The target is a DUF192 domain-containing protein from Haloarcula vallismortis, or possibly one domain of it. Its binding site combines a helix, a strand and several loops, and faces a 67-residue minibinder with two helices and a trailing loop.

Target sequence: MTVTEERLVLQLPEERVVTEKAETFYEKLKGLRFRSSGKMFFDLGKVARTMVDTVFVYDDLYLYFLDEDMTVVERKCLPPNRFYTPETGYRFLLESFEDLNLEEGDEVNVELPGLSGFAVAQHG

Starting binder: NKKKEFLKKFKEFLKRMKKYLKIAKELQKQGKFKEVEEIFDKYLEEKKELKKEGIKAGIFDEDGNAR

Folding the sequences together gives this model.
Amino acid sequence: MTVTEERLVLQLPEERVVTEKAETFYEKLKGLRFRSSGKMFFDLGKVARTMVDTVFVYDDLYLYFLDEDMTVVERKCLPPNRFYTPETGYRFLLESFEDLNLEEGDEVNVELPGLSGFAVAQHG
Amino acid sequence: NKKKEFLKKFKEFLKRMKKYLKIAKELQKQGKFKEVEEIFDKYLEEKKELKKEGIKAGIFDEDGNAR
């Protein structure tokens, strides 16, 4: 039921994408479960080889594991109801039901459109 | 031996979650979101117990991460 309200714009090598960001502990546990579309960005807060899973995820899910520099260190596509432990430590995870065509070594950059857009959209 | 027992429990866990998935999809179609939350809570509880078993079996470190 609960939908995360925070969104990020990520600059990928050839495109910009909008993703949800999991902020609370509950949002991180729930992720994209009970869905078949969308993107979600996770910050683990440290480098680790944390196991991920697609339990209750409704369709194949693309996983992009990012190091502290937000460089892709591993990619994986998991069908529903699977567990996977990445071979490389990661700090950030980008999940997507669509293939973002990211490869190992690609850099992902966070854009904060809210700073520029906030000033323009702010009501006086 | 403990590793083999963990893998068996893990396989059984995945079988239960597949059944719960079927139920969750139906409940979601009916707008029964509280019941979907209950299924998610069962998943969290069972996953937590499985994590403890994996730590005991030496598969996970004390934080539940791969060594």
């Amino acid at each position: 039921m609960t939908v995360t309200e925070e969104r990020l714009v990520l600059q990928l090598p050839e495109e910009r994408v909008v993703t949800e960001k999991a902020e609370t502990f509950y949002e991180k546990l729930k992720g994209l479960r009970f869905r078949s579309s969308g993107k979600m960005f996770f910050d683990l807060g440290k480098v680790a080889r944390t196991m991920v899973d697609t339990v209750f995820v409704y369709d194949d899910l693309y996983l992009y594991f990012l190091d502290e520099d937000m460089t892709v260190v591993e990619r994986k596509c998991l069908p529903p109801n699977r567990f996977y432990t990445p071979e490389t430590g990661y700090r950030f995870l980008l999940e997507s039901f669509e293939d973002l065509n990211l490869e190992e070594g690609d850099e992902v950059n966070v854009e904060l459109p809210g700073l520029s857009g906030f000033a323009v959209a702010q009501h006086g | 031996n403990k590793k083999k027992e963990f893998l068996k429990k893990f396989k059984e866990f995945l079988k239960r979650m597949k059944k719960y998935l079927k139920i969750a999809k139906e409940l979601q179609k009916q707008g029964k979101f509280k019941e979907v939350e209950e299924i998610f809570d069962k998943y969290l509880e069972e996953k937590k117990e499985l994590k403890k078993e994996g730590i005991k079996a030496g598969i996970f470190d004390e934080d539940g991460n791969a060594r």

All structures and outcomes here are model predictions, untested by experiment. Each trial makes one swap in the incumbent, the best binder so far, and is judged against it.

## Trial 1: N65D

Asn65, in the binder's loop, hydrogen-bonds to target Thr50. How does N65D rate as a modification? Beneficial to binding, most likely, and it enters the incumbent. Asp65 keeps the hydrogen bond, packs against Thr50 and adds a salt bridge to target Lys46. The gain probably comes from adding a complementary charge with little change in shape.

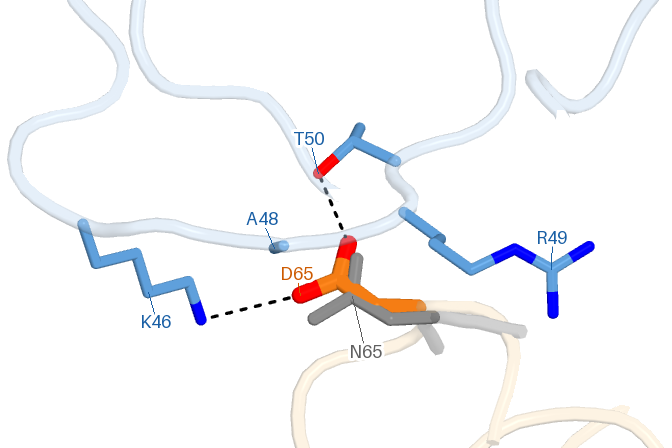
N65D, with the old side chain in gray, the new one in orange, and target Lys46, Ala48, Arg49 and Thr50 in blue. These views use one predicted model apiece and draw its polar contacts as dashes; some don't hold up in repeat predictions, and the text doesn't count them.

## Trial 2: K48L

Lys48, in the binder's second helix, makes no lasting contact with the target. Does K48L hurt or help? It is predicted to help, and is carried forward. Leu48 also stays clear of the target, so the contacts do not explain the gain.

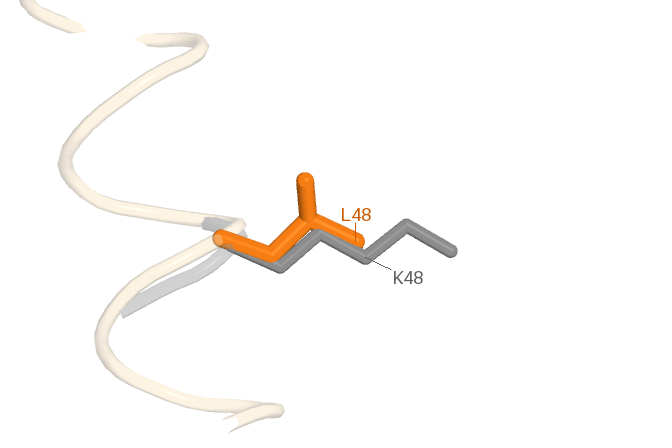
K48L, with no target residue near enough to draw.

## Trial 3: L14W

In the first helix, binder Leu14 rests on target Phe83 and hydrogen-bonds through its backbone to target Asn81. Does L14W give a better, worse or equivalent binder? About equivalent in the model, so the incumbent stands. Trp14 still meets Phe83 and bonds to the backbone of Asn81. There seems to be room for the larger ring, but no reward.

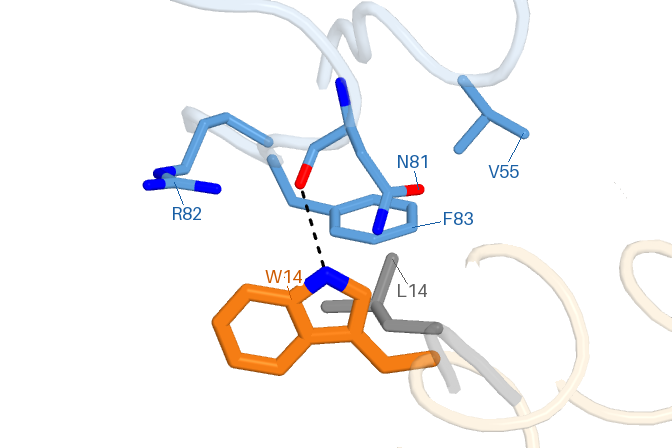
L14W beside target Val55, Asn81, Arg82 and Phe83.

## Trial 4: D63P

Asp63, in the binder's loop, forms a salt bridge with target Lys46. What is the expected outcome of D63P? Probably much diminished binding. Pro63 lies against target Leu44 instead, and the binder shifts. It gains contacts with target Ala48, Arg49 and Asn81, but its first helix loses some with target Phe56 and Tyr58. The missing charge and proline's rigid backbone may both contribute.

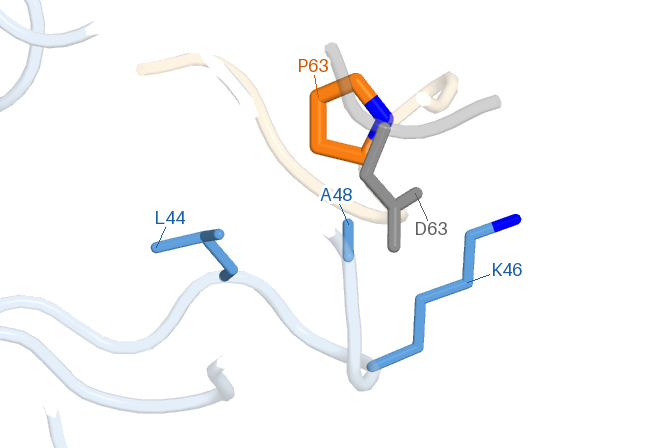
D63P near target Leu44, Lys46 and Ala48, with the old binder laid onto the new pose.

## Trial 5: V36Y

Val36, in the binder's second helix, sits against target Phe34. Should V36Y be a priority when choosing binders to make? No, predicted binding falls sharply. Tyr36 still touches Phe34, so no lost partner accounts for this. The ring may be too bulky for a space that suits valine.

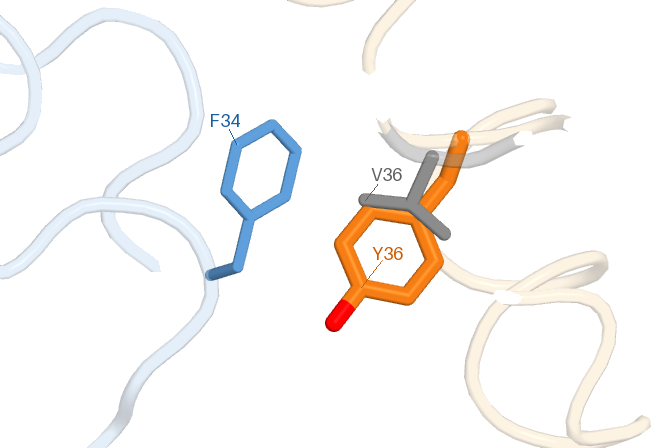
V36Y beside target Phe34.

## Trial 6: E37I

Next along the helix, binder Glu37 hydrogen-bonds to target Tyr26 and forms a salt bridge with target Lys30. How does E37I rate? Very harmful, most likely. Ile37 loses both interactions and only grazes Tyr26. A branched, greasy side chain may fit poorly beside these polar groups.

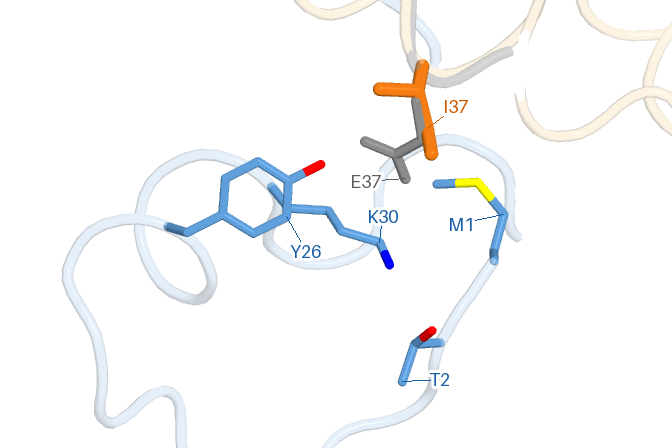
E37I with target Met1, Thr2, Tyr26 and Lys30.

## Trial 7: I39M

Binder Ile39, also in the second helix, leans on target Phe56. Does I39M help or hurt? Neither, by the prediction, and isoleucine stays. Met39 reaches the same ring, suggesting that either hydrophobic shape serves.

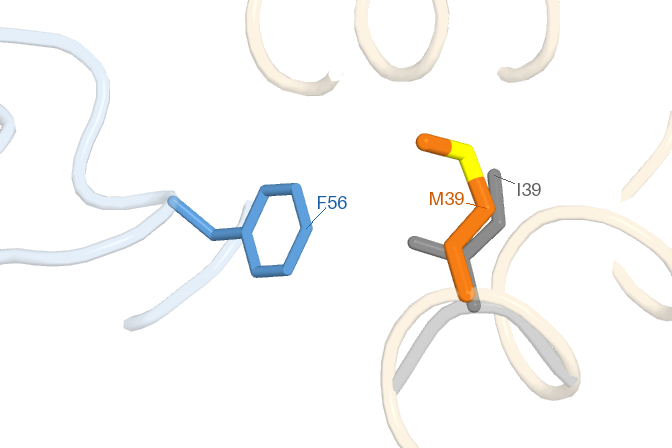
I39M beside target Phe56.

## Trial 8: F40E

From the middle of the second helix, binder Phe40 touches target Tyr26, Leu29, Lys30, Arg33 and Phe34. Is the F40E binder better, worse or equivalent? It is predicted to be far worse, and the model cannot place it with confidence. Although lysine and arginine lie nearby, this pocket probably needs a broad nonpolar surface, which glutamate cannot supply.

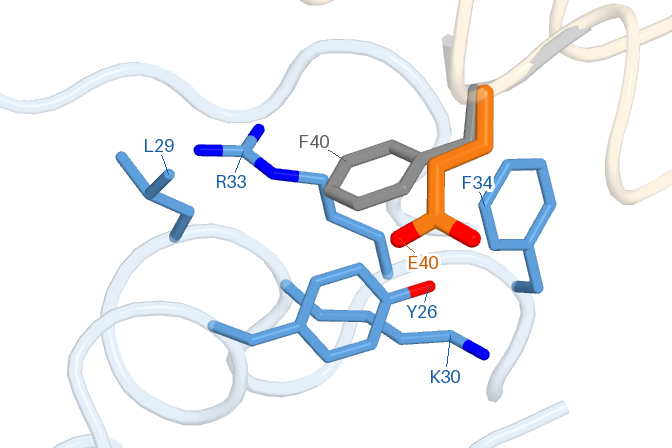
F40E laid onto the incumbent's pose, among target Tyr26, Leu29, Lys30, Arg33 and Phe34.

## Trial 9: Q28N

Gln28, late in the binder's first helix, hydrogen-bonds to the backbone of target Phe34 and to target Tyr58, against which it also packs. What should we expect of Q28N? Probably far weaker binding, with no reliable pose emerging. Asparagine offers the same amide on a chain one carbon shorter, which may leave it unable to reach both partners.

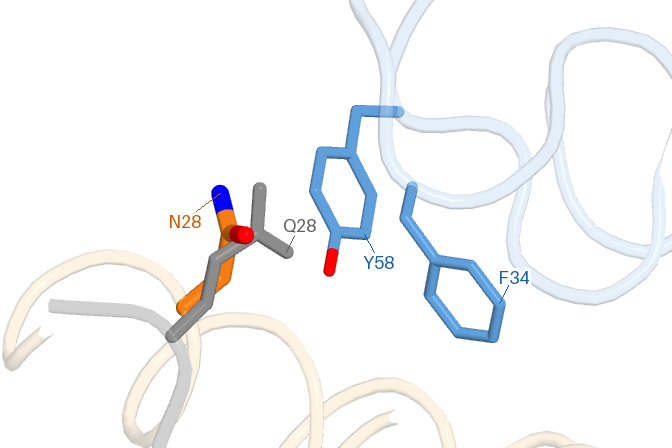
Q28N with target Phe34 and Tyr58.

## Trial 10: K25W

One turn earlier, binder Lys25 lies against target Tyr58. Does K25W deserve priority? No, computed binding falls. Trp25 keeps the contact with Tyr58, leaving the cause unclear. A slender, flexible chain may settle there more easily than a rigid double ring.

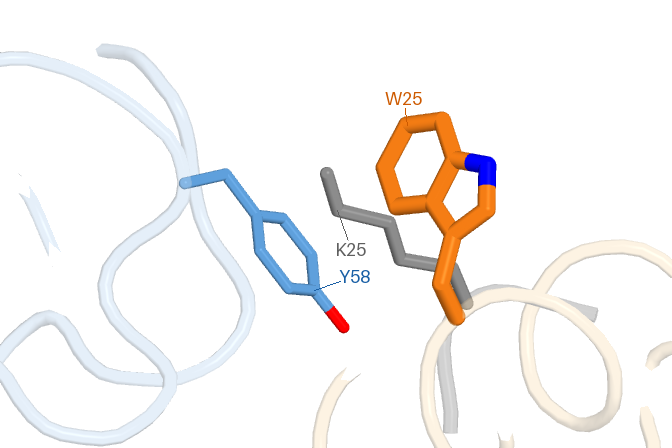
K25W beside target Tyr58.

## Trial 11: E37L

Binder Glu37 still links the second helix to target Tyr26 and Lys30. How does E37L rate? Strongly harmful, most likely. Leu37 merely brushes Tyr26, as isoleucine did. Leucine is comfortable in helices, so the trouble is more plausibly hydrophobic bulk at a polar spot than helix stability.

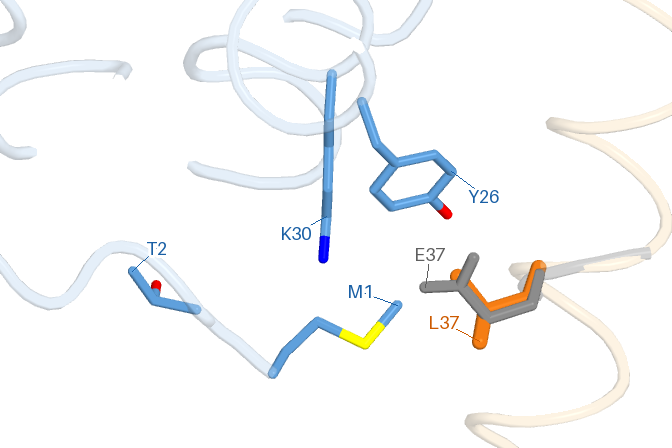
E37L with target Met1, Thr2, Tyr26 and Lys30.

## Trial 12: E37A

E37A replaces the same binder glutamate, partner to target Tyr26 and Lys30, with alanine. Does it hurt or help? Neither, in the model, and Glu37 remains. Ala37 forms neither polar interaction and only skims target Met1. Those bonds therefore appear dispensable, which suggests that isoleucine and leucine suffer for the bulk they add.

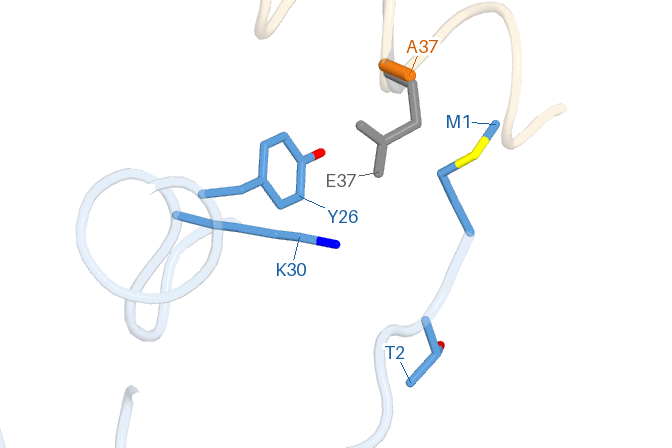
E37A with target Met1, Thr2, Tyr26 and Lys30.

## Trial 13: M17L

Midway along the first helix, binder Met17 nestles against target Val55 and Phe56. Does M17L make a better, worse or equivalent binder? A far worse one, the model predicts. Leu17 keeps Val55 but trades Phe56 for target Phe83. Binder Tyr20 also loses Phe56, binder Leu21 moves from target Tyr58 to Asn81, and binder Lys25 loses Tyr58. Methionine's long, unbranched chain seems to seat the helix in a way leucine cannot.

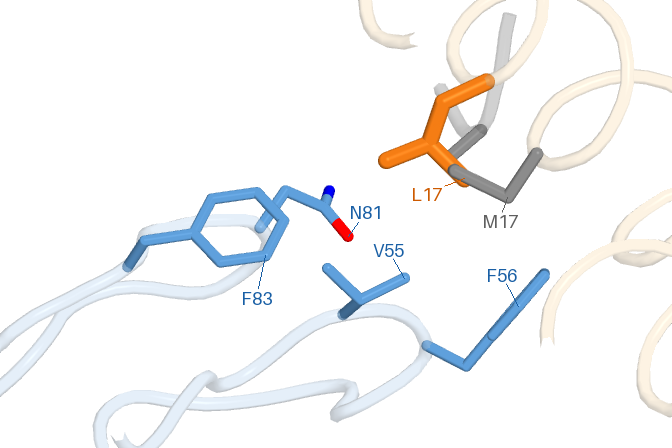
M17L with target Val55, Phe56, Asn81 and Phe83.

## Trial 14: Q28W

Binder Gln28 bridges the backbone of target Phe34 and the side chain of target Tyr58. What is the expected outcome of Q28W? Probably greatly diminished binding, and the pose is again uncertain. With both a shorter and a larger residue faring badly, the position appears to need glutamine's particular reach and hydrogen bonding.

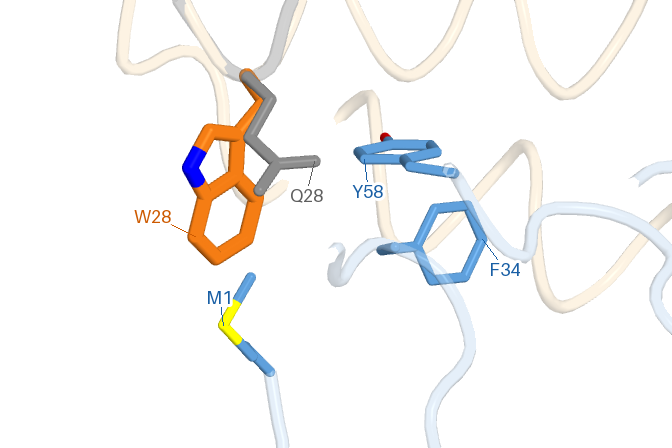
Q28W laid onto the incumbent's pose, near target Met1, Phe34 and Tyr58.

## Trial 15: F13H

Phe13, in the binder's first helix, meets the ring of target Phe83. Is F13H one to prioritize? No, predicted binding drops steeply, and no dependable pose is found. Histidine is aromatic too, but probably too small and polar for this hydrophobic contact.

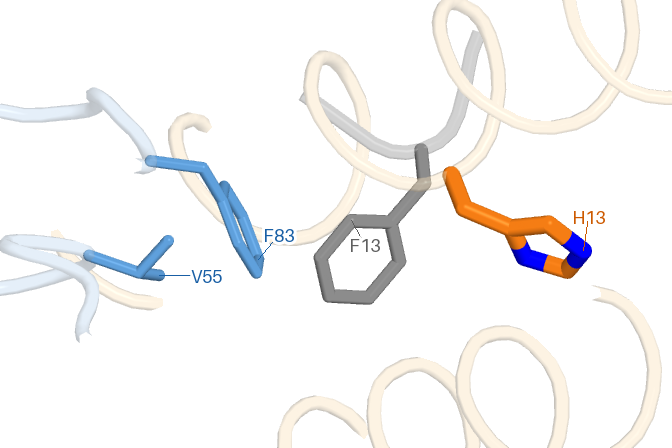
F13H laid onto the incumbent's pose, near target Val55 and Phe83.

## Trial 16: L7P

Leu7, early in the binder's first helix, has no regular partner on the target. How does L7P rate? Beneficial, most likely, and it joins N65D and K48L in the incumbent. Pro7 has no such partner either, so the interface offers no explanation. Proline usually disrupts helices, though it is better tolerated near their beginnings.

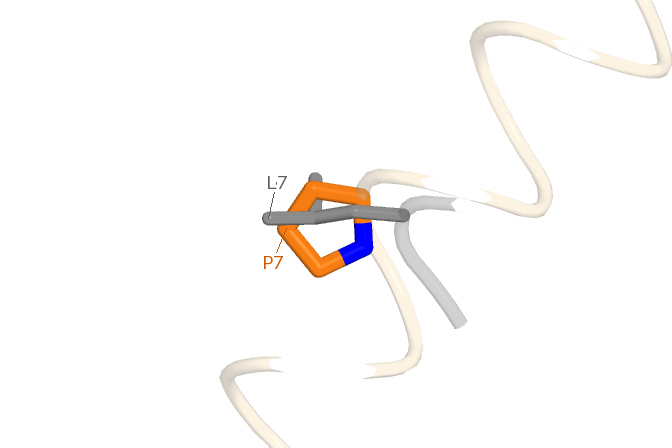
L7P, with no target residue close enough to show.

## Trial 17: F10M

Binder Phe10, in the first helix, touches target Met51 and Phe83. Does F10M hurt or help? It helps predicted binding and is kept. Met10 retains both partners, while binder Lys47 and Leu50 now reach Phe83 and binder Phe60 settles on Met51. Lys47 also no longer sits close to the like charge of target Arg33. The slimmer, flexible side chain may let its neighbors close in.

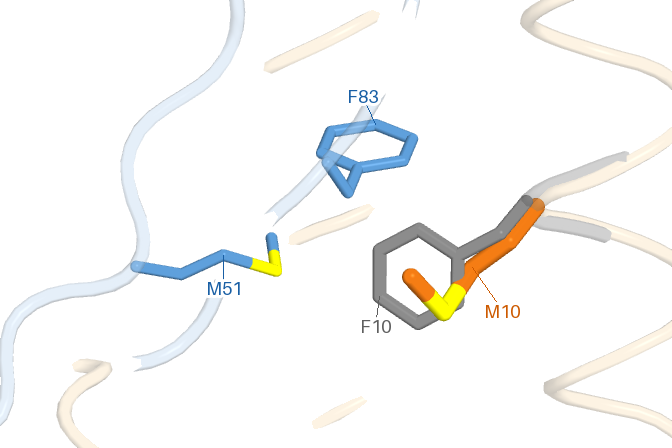
F10M with target Met51 and Phe83.

## Trial 18: L44Y

Leu44 of the binder's second helix rests on target Leu29. Is the L44Y binder better, worse or equivalent? Roughly equivalent, as computed, so leucine stays. Tyr44 keeps Leu29 and adds target Phe25, and binder Tyr43 now touches Leu29 too. Extra contacts evidently need not improve the prediction.

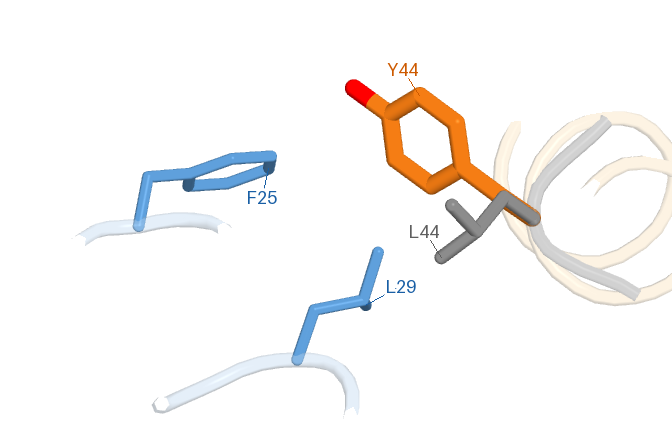
L44Y with target Phe25 and Leu29.

## What the target wants

The best design carries L7P+F10M+K48L+N65D. It is predicted to bind far better than the starting binder, and its interface is modelled with confidence.

Final binder: NKKKEFPKKMKEFLKRMKKYLKIAKELQKQGKFKEVEEIFDKYLEEKLELKKEGIKAGIFDEDGDAR

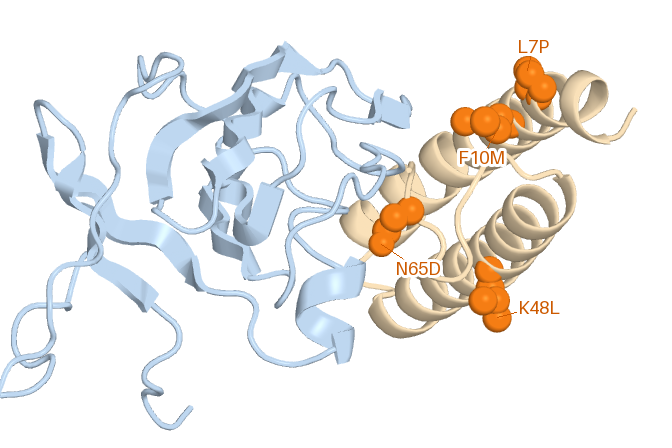
The final complex, with the target in pale blue, the binder in pale orange and the changed side chains as orange spheres.

The predictions favor closely fitted hydrophobic side chains along both binder helices. Phe40 fills the pocket running from target Tyr26 to Phe34, and compact Val36 sits beside Phe34. Met17 lies on target Val55 and Phe56, while Phe13 and flexible Met10 cover target Phe83. Binder positions 14, 39 and 44 accept the alternative hydrophobic or aromatic residues tried, without benefit.

Among polar contacts, the model favors glutamine at binder position 28, bonded to target Phe34 and Tyr58, and aspartates at 63 and 65, facing target Lys46. Binder Tyr43 and Lys47 also engage target Asp53, though neither is varied here. Pro7 and Leu48 are favored for reasons the contacts do not reveal.

In the binder, the predictions argue against glutamate at 40, histidine at 13, leucine at 17, proline at 63, large rings at 25 and 36, and a shorter or bulkier residue at 28. Position 37 takes glutamate or alanine, but branched hydrophobic side chains are best avoided there.